Designing an antibody Fv against CheW

Target, chemotaxis protein CheW from Actinomycetota: MVSASRRKADLTVARVGQLHIGFRLEAVQEVLMGTSITPVPLADPGCAGLINVRGEIMSVVDLAARLDVEPQPEDGKPPSQVIVRTSRGLVAVTVDRVNDVVHAPAEAHEEVQAQTAEFFSGAYALAGRLVLVLDIDRVVWGNIRDAAA

Starting antibody Fv: VH: EVQLQESGPSLVKPSQTLSLTCSVTGDSIDFGSWSWIRKFPGNKLEYMGYINLVGQISYHPSLKSRISITRDTSKNQYYLQLNSVTTEDTATYYCASRRRFVWGAGTTVTVSS VL: DIVLTQSPATLSVTPGDSVSLSCRASQSVSYYLHWYQQKSHESPRLLIKYVNYLQSGIPSRFSGSGSGTDFTLSINSVETEDFGMYFCQQGVSQPSTFGGGTKLEIK

Here is the predicted structure of the unmutated complex.
């Protein structure tokens, strides 16, 4: 066995467009559905606005916009917010739907292509689908400069 | 700066396959979504589909049975194939970067006997 | 399919006038609404993405507003370079769709 980096993971799995996104369970504070978002004019295209969660004001990141995928909302259902701990505090991440918590075994681990490693820290092949593990800090804080290209 | 350039035939006969290439410079097609859009005579725009960062495709439902979008990341190119064309497929075809919102110059394709 | 209805189809104005172009969606598109300008013999150019995010290099006389189903592109003090076609696009429901366009022309 030549791979020493294979490891199991506990993930909250969400759908964003056609993608299955894994949030490391230890980084997820909670999941909200149907939360009112206060828009912020002229905000970064990846920032959907602000929310107030029990007195905590935090930014809302539009993950579909950050990953450049078309969102696919479910009929009659609002999107979900995944409240995540980042190196700079709590942030809400908008996804189309949160599915379940998955305990991915080490043998399901797959390498992430170099270019996509900017946003994903790992991947798991589960039940015929690829779950891409989000690098939360890179997605939330790392891509401010993308607007200039 | 990102630039996209379409290439392919300007005339295709009915029932044949339309094949176009989009060459991209200034950005890598390994990230983001990369689209084909067409403009019909009369200024109607139709979003034909895209290929995303992991190679998954999304097609306009009316084209699903005859469209194919593929990519070659080593050439930084992506492709459109539209099978069984008719005169109603006559249009200007654009490739576009979805995340950059930048379009190629467009190539006019006429479908005629 | 989400239908985007742009009105008016043609808008004739004198340079210096201020104008508003409407885009209405058949169902909510949230903030996934973008505006393009297309001049004769050119490809479309993005003016505004996500309702109100003005693109680098686009004059500040352009602005966008709206949410959900009703959206507006505003041009304060139209200049001669602004004449051409304007399209809205929604990017939230497959298939992505465009409005039919508004032609801005000199009176």
């Amino acid at each position: 066995m030549v791979s020493a980096s294979r490891r199991k993971a506990d993930l909250t799995v969400a759908r964003v467009g056609q993608l299955h996104i894994g949030f490391r369970l230890e980084a997820v504070q909670e999941v909200l559905m149907g939360t009112s978002i206060t828009p912020v004019p002229l905000a970064d295209p990846g920032c959907a606005g602000l929310i107030n969660v029990r007195g905590e004001i935090m930014s809302v990141v539009d993950l579909a916009a950050r990953l450049d995928v078309e969102p696919q909302p479910e009929d009659g259902k609002p999107p979900s917010q995944v409240i995540v701990r980042t190196s700079r505090g709590l942030v809400a991440v908008t996804v189309d739907r949160v599915n379940d918590v998955v305990h991915a075994p080490a043998e399901a681990h797959e390498e992430v292509q170099a270019q996509t490693a900017e946003f994903f820290s790992g991947a798991y092949a589960l039940a015929g689908r690829l779950v891409l593990v989000l690098d939360i800090d890179r997605v939330v804080w790392g891509n401010i400069r993308d607007a200039a290209a | 700066e990102v630039q996209l350039q379409e290439s392919g035939p300007s005339l295709v006969k009915p029932s044949q396959t339309l094949s176009l290439t989009c060459s991209v410079t200034g950005d890598s097609i390994d990230f983001g979504s990369w689209s084909w859009i067409r403009k019909f005579p009369g200024n109607k725009l139709e979003y034909m589909g895209y290929i995303n960062l992991v190679g998954q495709i999304s097609y306009h439902p009316s084209l699903k049975s005859r469209i194919s979008i593929t990519r070659d990341t080593s050439k930084n190119q992506y492709y459109l194939q539209l099978n069984s064309v008719t005169t109603e497929d006559t249009a200007t075809y654009y490739c576009a970067s979805r995340r950059r919102f930048v379009w190629g110059a467009g190539t006019t394709v006429t479908v005629s006997s | 399919d989400i239908v985007l209805t742009q009105s008016p189809a043609t808008l004739s104005v004198t340079p210096g006038d201020s104008v508003s172009l409407s885009c209405r969606a058949s169902q909510s598109v949230s903030y996934y609404l973008h505006w393009y300008q297309q001049k004769s013999h050119e490809s479309p150019r993005l003016l505004i993405k996500y309702v109100n995010y003005l693109q680098s290099g686009i004059p500040s006389r352009f602005s966008g507003s709206g949410s959900g189903t009703d959206f507006t592109l505003s041009i304060n003090s139209v200049e001669t370079e602004d004449f051409g076609m304007y399209f809205c696009q929604q990017g939230v429901s497959q298939p992505s769709t465009f409005g039919g366009g508004t032609k801005l022309e000199i009176k």

The site includes an acidic stretch of the target (D62, D68, E70), hydrophobic residues (L42, P45, L67, P71, F119), and loops bearing Q18 and R145. Numbering is sequential along each antibody chain. All structures and effects on binding come from computation, not experiment. Each trial modifies the running best, initially the starting design.

1. Q: What does heavy R98→Y do in CDR-H3? A: The design is expected to be a far weaker binder, and the mutation is dropped. Arginine forms a salt bridge with target D68, hydrogen-bonds to its backbone and packs against V69 and E70. With tyrosine, no reliable binding arrangement emerges. A neutral ring probably suits this acidic patch poorly.

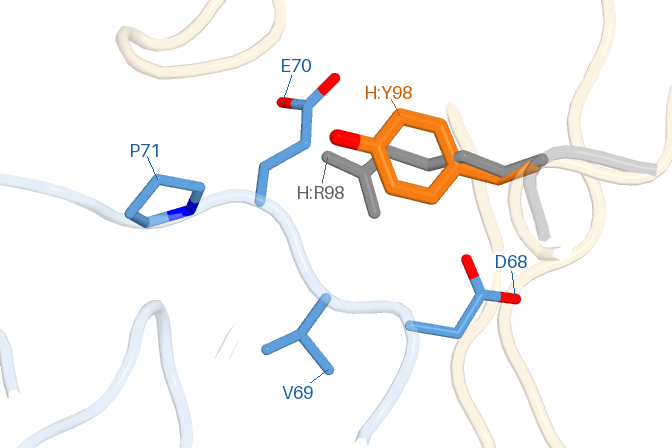
Heavy R98→Y near target D68 and E70, with the old side chain gray, the new one orange and target residues blue. In every panel, a dashed line is a polar contact in that particular model; some don't hold up in repeat predictions, and the text doesn't count them.

2. Q: How does light N52→I fare in CDR-L2? A: The modelled interface improves, making this the running best. Asparagine only grazes target L42, and isoleucine has no consistent target contact, so the contacts leave the gain unexplained.

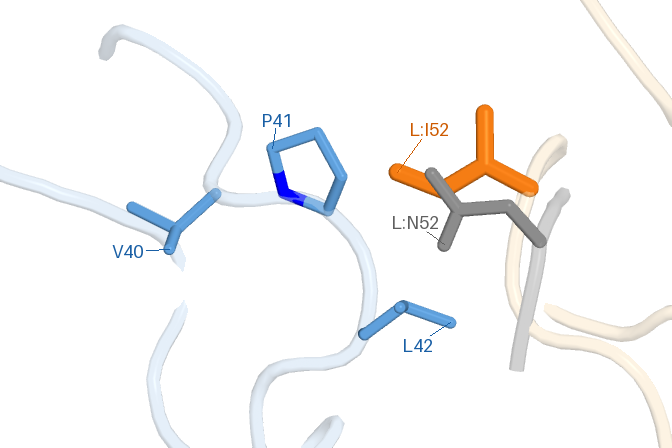
Light N52→I near target V40, P41 and L42.

3. Q: What follows from light Y53→F with light V92→I? A: The modelled interaction gets weaker, and neither is kept. Without the hydroxyl, position 53 loses its hydrogen bond to the target V40 backbone, and its packing shifts from L42 and P45 to V40, P41 and L42. In CDR-L3, I92 retains target P73 but loses P71, while light Q94 leaves target Q72. Either mutation could be responsible.

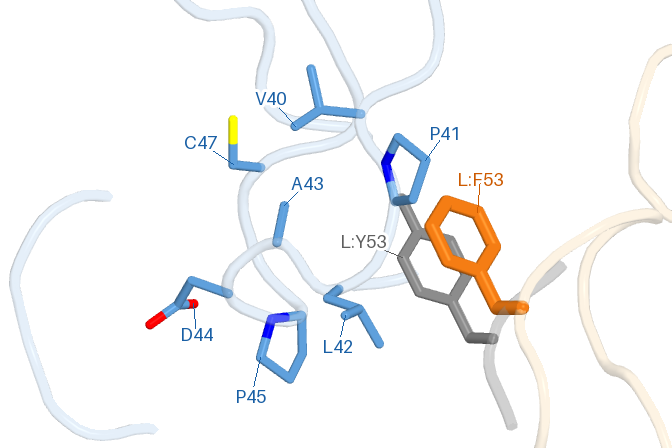
Light Y53→F near target V40, P41, L42 and P45.

4. Q: What about light V92→Y? A: Predicted binding is about the same, so the running best stands. Valine packs against target P71 and P73, tyrosine against P73 only. Nearby, light Q94 trades its hydrogen bond with target E70 for one with Q72.

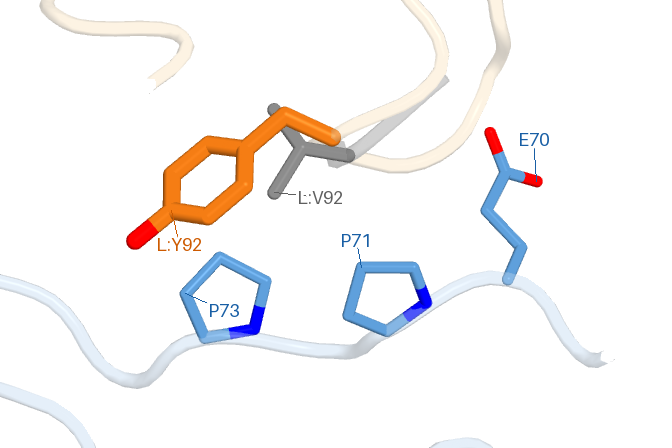
Light V92→Y near target P71 and P73.

5. Q: And light V92→Y together with light Q94→T? A: The pair is predicted to strengthen binding, and both carry forward. Y92 again packs against target P73 alone. T94 gives up glutamine's packing on target Q72 but keeps the hydrogen bond to E70. Since Y92 alone is neutral, the gain points to threonine, at least alongside Y92; its short polar side chain may hold E70 more readily.

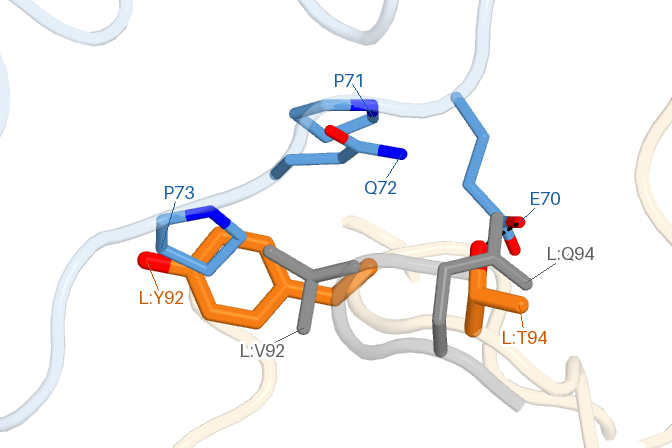
Light V92→Y and Q94→T near target E70, P71, Q72 and P73.

6. Q: What happens with heavy R98→K? A: The modelled interaction is essentially unchanged, and arginine stays. Lysine still packs against target D68 and E70, although the D68 salt bridge disappears, as does heavy Q56's hydrogen bond to the target Q18 backbone. A long, positive side chain may matter more here than that particular salt bridge.

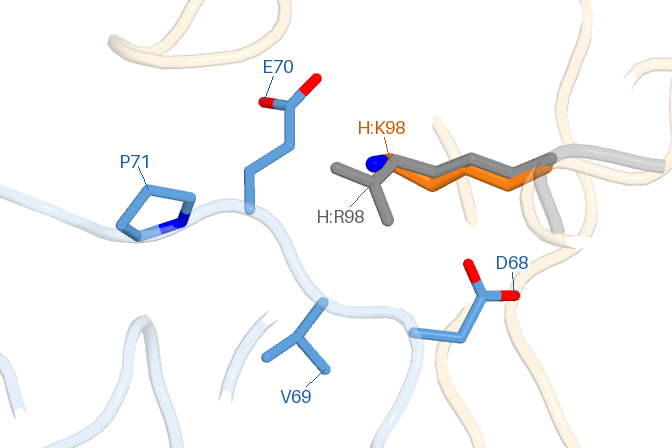
Heavy R98→K near target D68 and E70.

7. Q: How do heavy Y50→V and I57→T fare in CDR-H2? A: The design is superior by the score and becomes the running best. Tyrosine packs against target E70, which valine scarcely reaches. Position 57 keeps its hydrogen bond to target Q18, made through its own backbone, and light Y53 loses target P45. These contacts do not explain the gain, and neither mutation is tested alone.

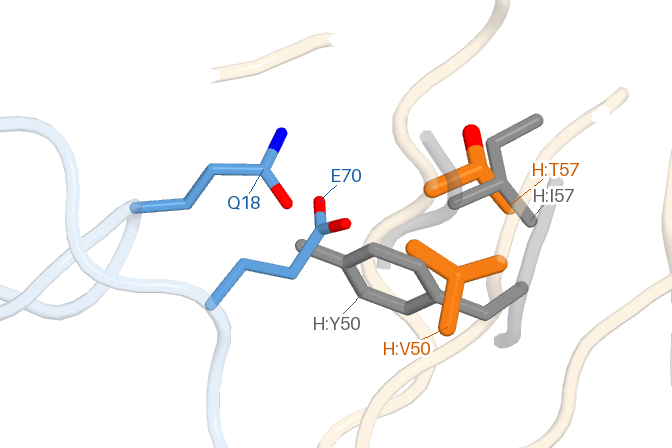
Heavy Y50→V and I57→T near target Q18 and E70.

8. Q: What results from heavy V50→Y with heavy Q56→L? A: The modelled interface deteriorates, so both are discarded. Y50 regains its packing on target E70. Leucine still rests against target Q18 but lacks the amide that bonds to its backbone, while heavy N52 gains a hydrogen bond to Q18. The cost could lie in the restored ring, the lost amide or both.

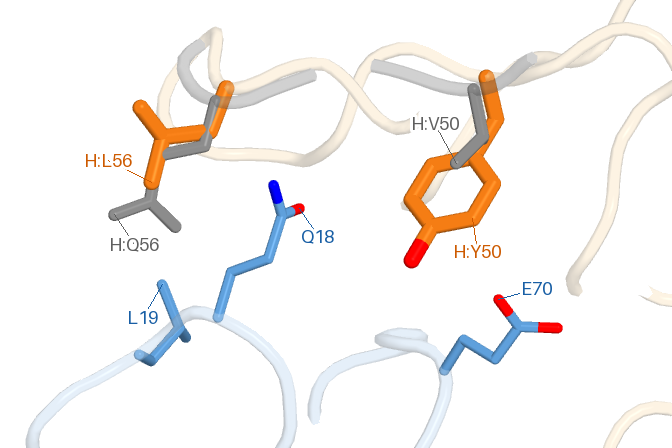
Heavy Q56→L and V50→Y near target Q18, L19 and E70.

9. Q: What does light Y31→F do in CDR-L1? A: It is predicted to weaken binding, and tyrosine stays. Removing the hydroxyl removes a hydrogen bond to target D62. F31 and light Y53 both gain packing on target P45, which apparently does not compensate for leaving the carboxylate without this donor.

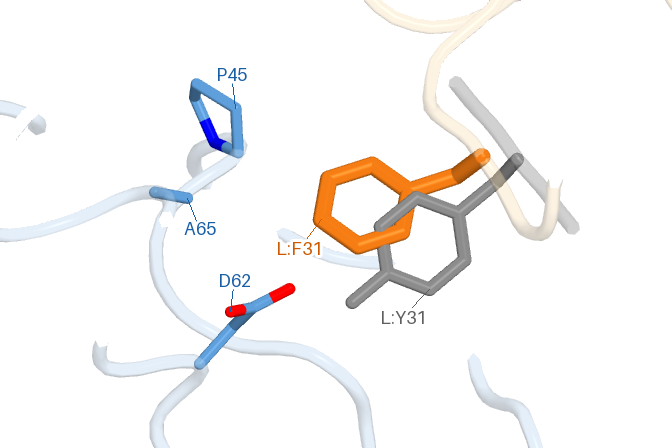
Light Y31→F near target P45, D62 and A65.

10. Q: What about heavy D30→Y with heavy R98→H? A: The modelled interaction gets much weaker, and neither is kept. Two salt bridges vanish: heavy D30 with target R145, and heavy R98 with target D68. The shorter, mostly neutral histidine only brushes D68 and E70. Heavy F31 also leaves target L67, F119 and I144. New hydrogen bonds, from Y30 to target Q113 and heavy Y47 to target E70, seem unable to offset these combined losses.

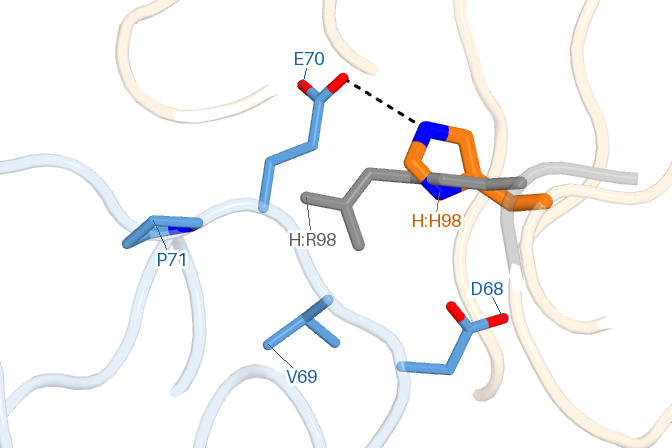
Heavy R98→H near target D68 and E70.

11. Q: How does light S56→P fare in CDR-L2? A: The score shows no real change, so the running best stands. Serine just skims target A149 and proline makes no lasting contact, suggesting a peripheral position.

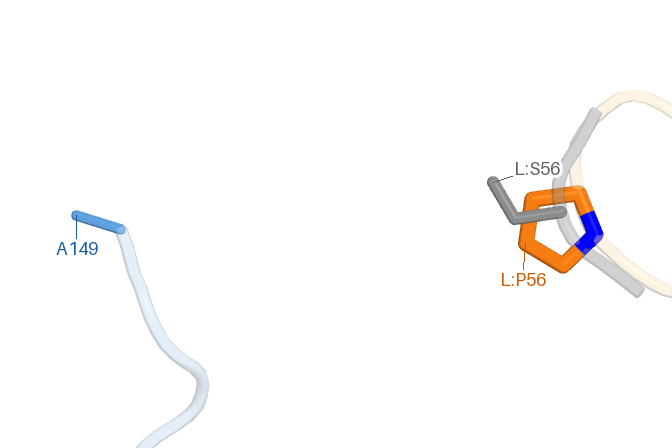
Light S56→P near target A149.

12. Q: What follows from heavy G32→F with light Y31→F? A: The design is far inferior by the score and is set aside. In CDR-H1, glycine lies lightly against target L67 and D68. F32 packs on D68, but heavy F31 loses target L67 and F119, and heavy D30 loses its salt bridge to target R145. Light F31 again cannot hydrogen-bond to target D62. The drop exceeds that of light Y31→F alone, suggesting that the bulky ring at heavy 32 displaces its neighbours.

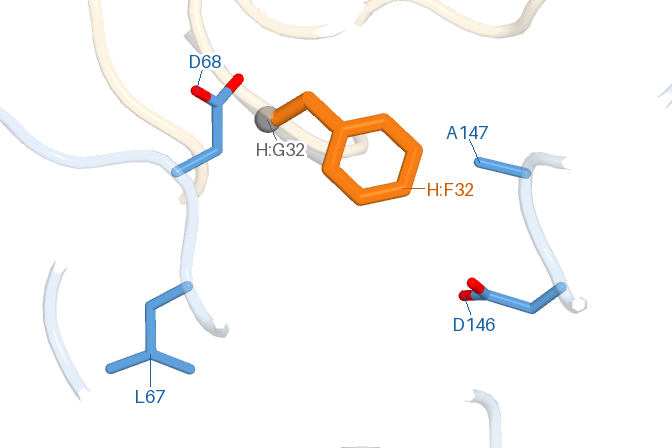
Heavy G32→F near target L67 and D68.

13. Q: And heavy F31→Y with light Y32→N? A: The modelled interface deteriorates sharply, and both are dropped. Heavy Y31 gains a hydrogen bond to the target R66 backbone and keeps F119 and R145, but loses L67 and I144. Light N32 loses tyrosine's hydrogen bond to target D62 and most of its contact with P71. A hydroxyl may disturb the hydrophobic patch, and asparagine may be too short, but the effects cannot be separated.

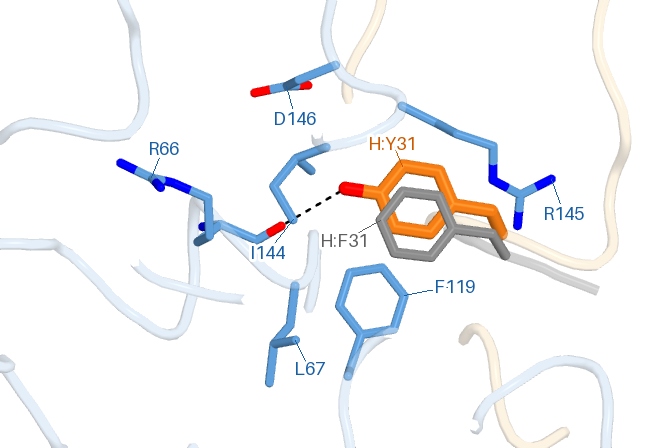
Heavy F31→Y near target R66, L67, F119, I144 and R145.

14. Q: What happens with heavy R99→K and light G91→S? A: The design is expected to be a weaker binder, so neither carries forward. K99 keeps its backbone hydrogen bond and packing with target D68, but loses arginine's packing on target R145 and the hydrogen bond to that residue's backbone. S91 only grazes target E70 and P71, much as glycine grazes P71. Losing R145 is a plausible cause, though serine may contribute.

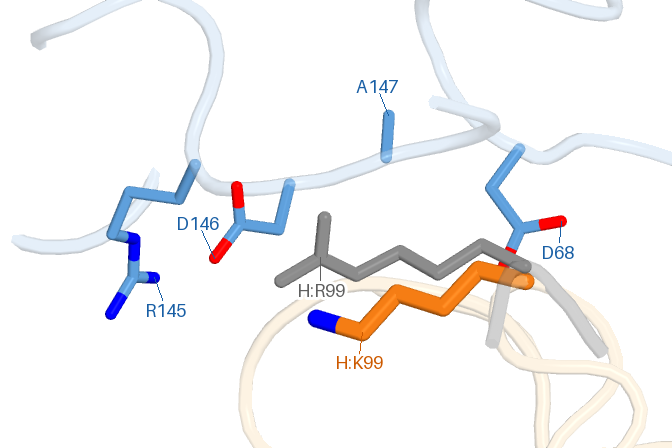
Heavy R99→K near target D68 and R145.

15. Q: What do heavy R99→L and light Y31→H do? A: Together they are predicted to weaken binding, and the running best stands. Histidine preserves the hydrogen bond to target D62. Leucine retains the target D68 contacts and packs on R145, but cannot bond to the R145 backbone. Both replacements of R99 lose that bond, hinting that arginine's guanidinium matters, although neither is tested alone.

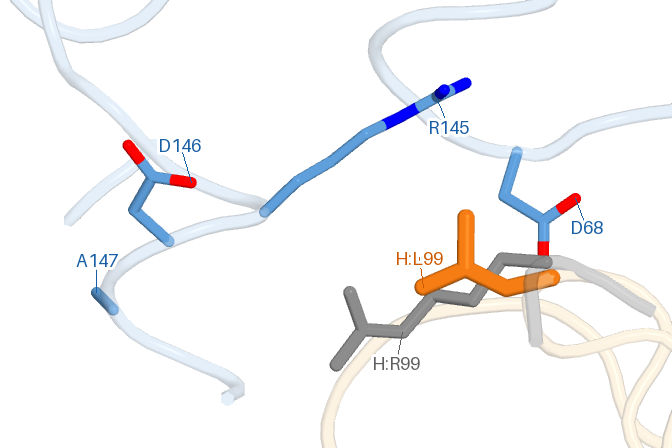
Heavy R99→L near target D68 and R145.

The best design comes from trial 7 and is expected to be a far stronger binder than the start, with a confidently predicted interface. It carries heavy Y50→V and I57→T, and light N52→I, V92→Y and Q94→T.

Final sequences: VH: EVQLQESGPSLVKPSQTLSLTCSVTGDSIDFGSWSWIRKFPGNKLEYMGVINLVGQTSYHPSLKSRISITRDTSKNQYYLQLNSVTTEDTATYYCASRRRFVWGAGTTVTVSS VL: DIVLTQSPATLSVTPGDSVSLSCRASQSVSYYLHWYQQKSHESPRLLIKYVIYLQSGIPSRFSGSGSGTDFTLSINSVETEDFGMYFCQQGYSTPSTFGGGTKLEIK

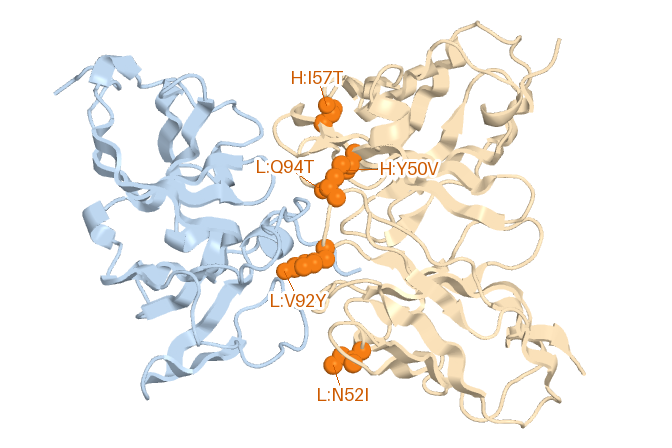
The final complex, with the target pale blue, the binder pale orange and side chains that differ from the start as orange spheres.

For this target, the predictions favor a long, positive side chain at heavy 98 beside target D68, and a hydrogen-bond donor at light 31 facing target D62. Paired mutations suggest keeping heavy F31 against target L67, F119 and I144, heavy D30 and R99 for target R145, heavy Q56 for target Q18, and light Y32 for target D62 and P71. They also favor light I52, light T94 alongside Y92, and heavy V50 together with T57. The predictions argue against rings at heavy 98, bulk at heavy 32, and trading hydrogen bonds to the target for hydrophobic contact alone.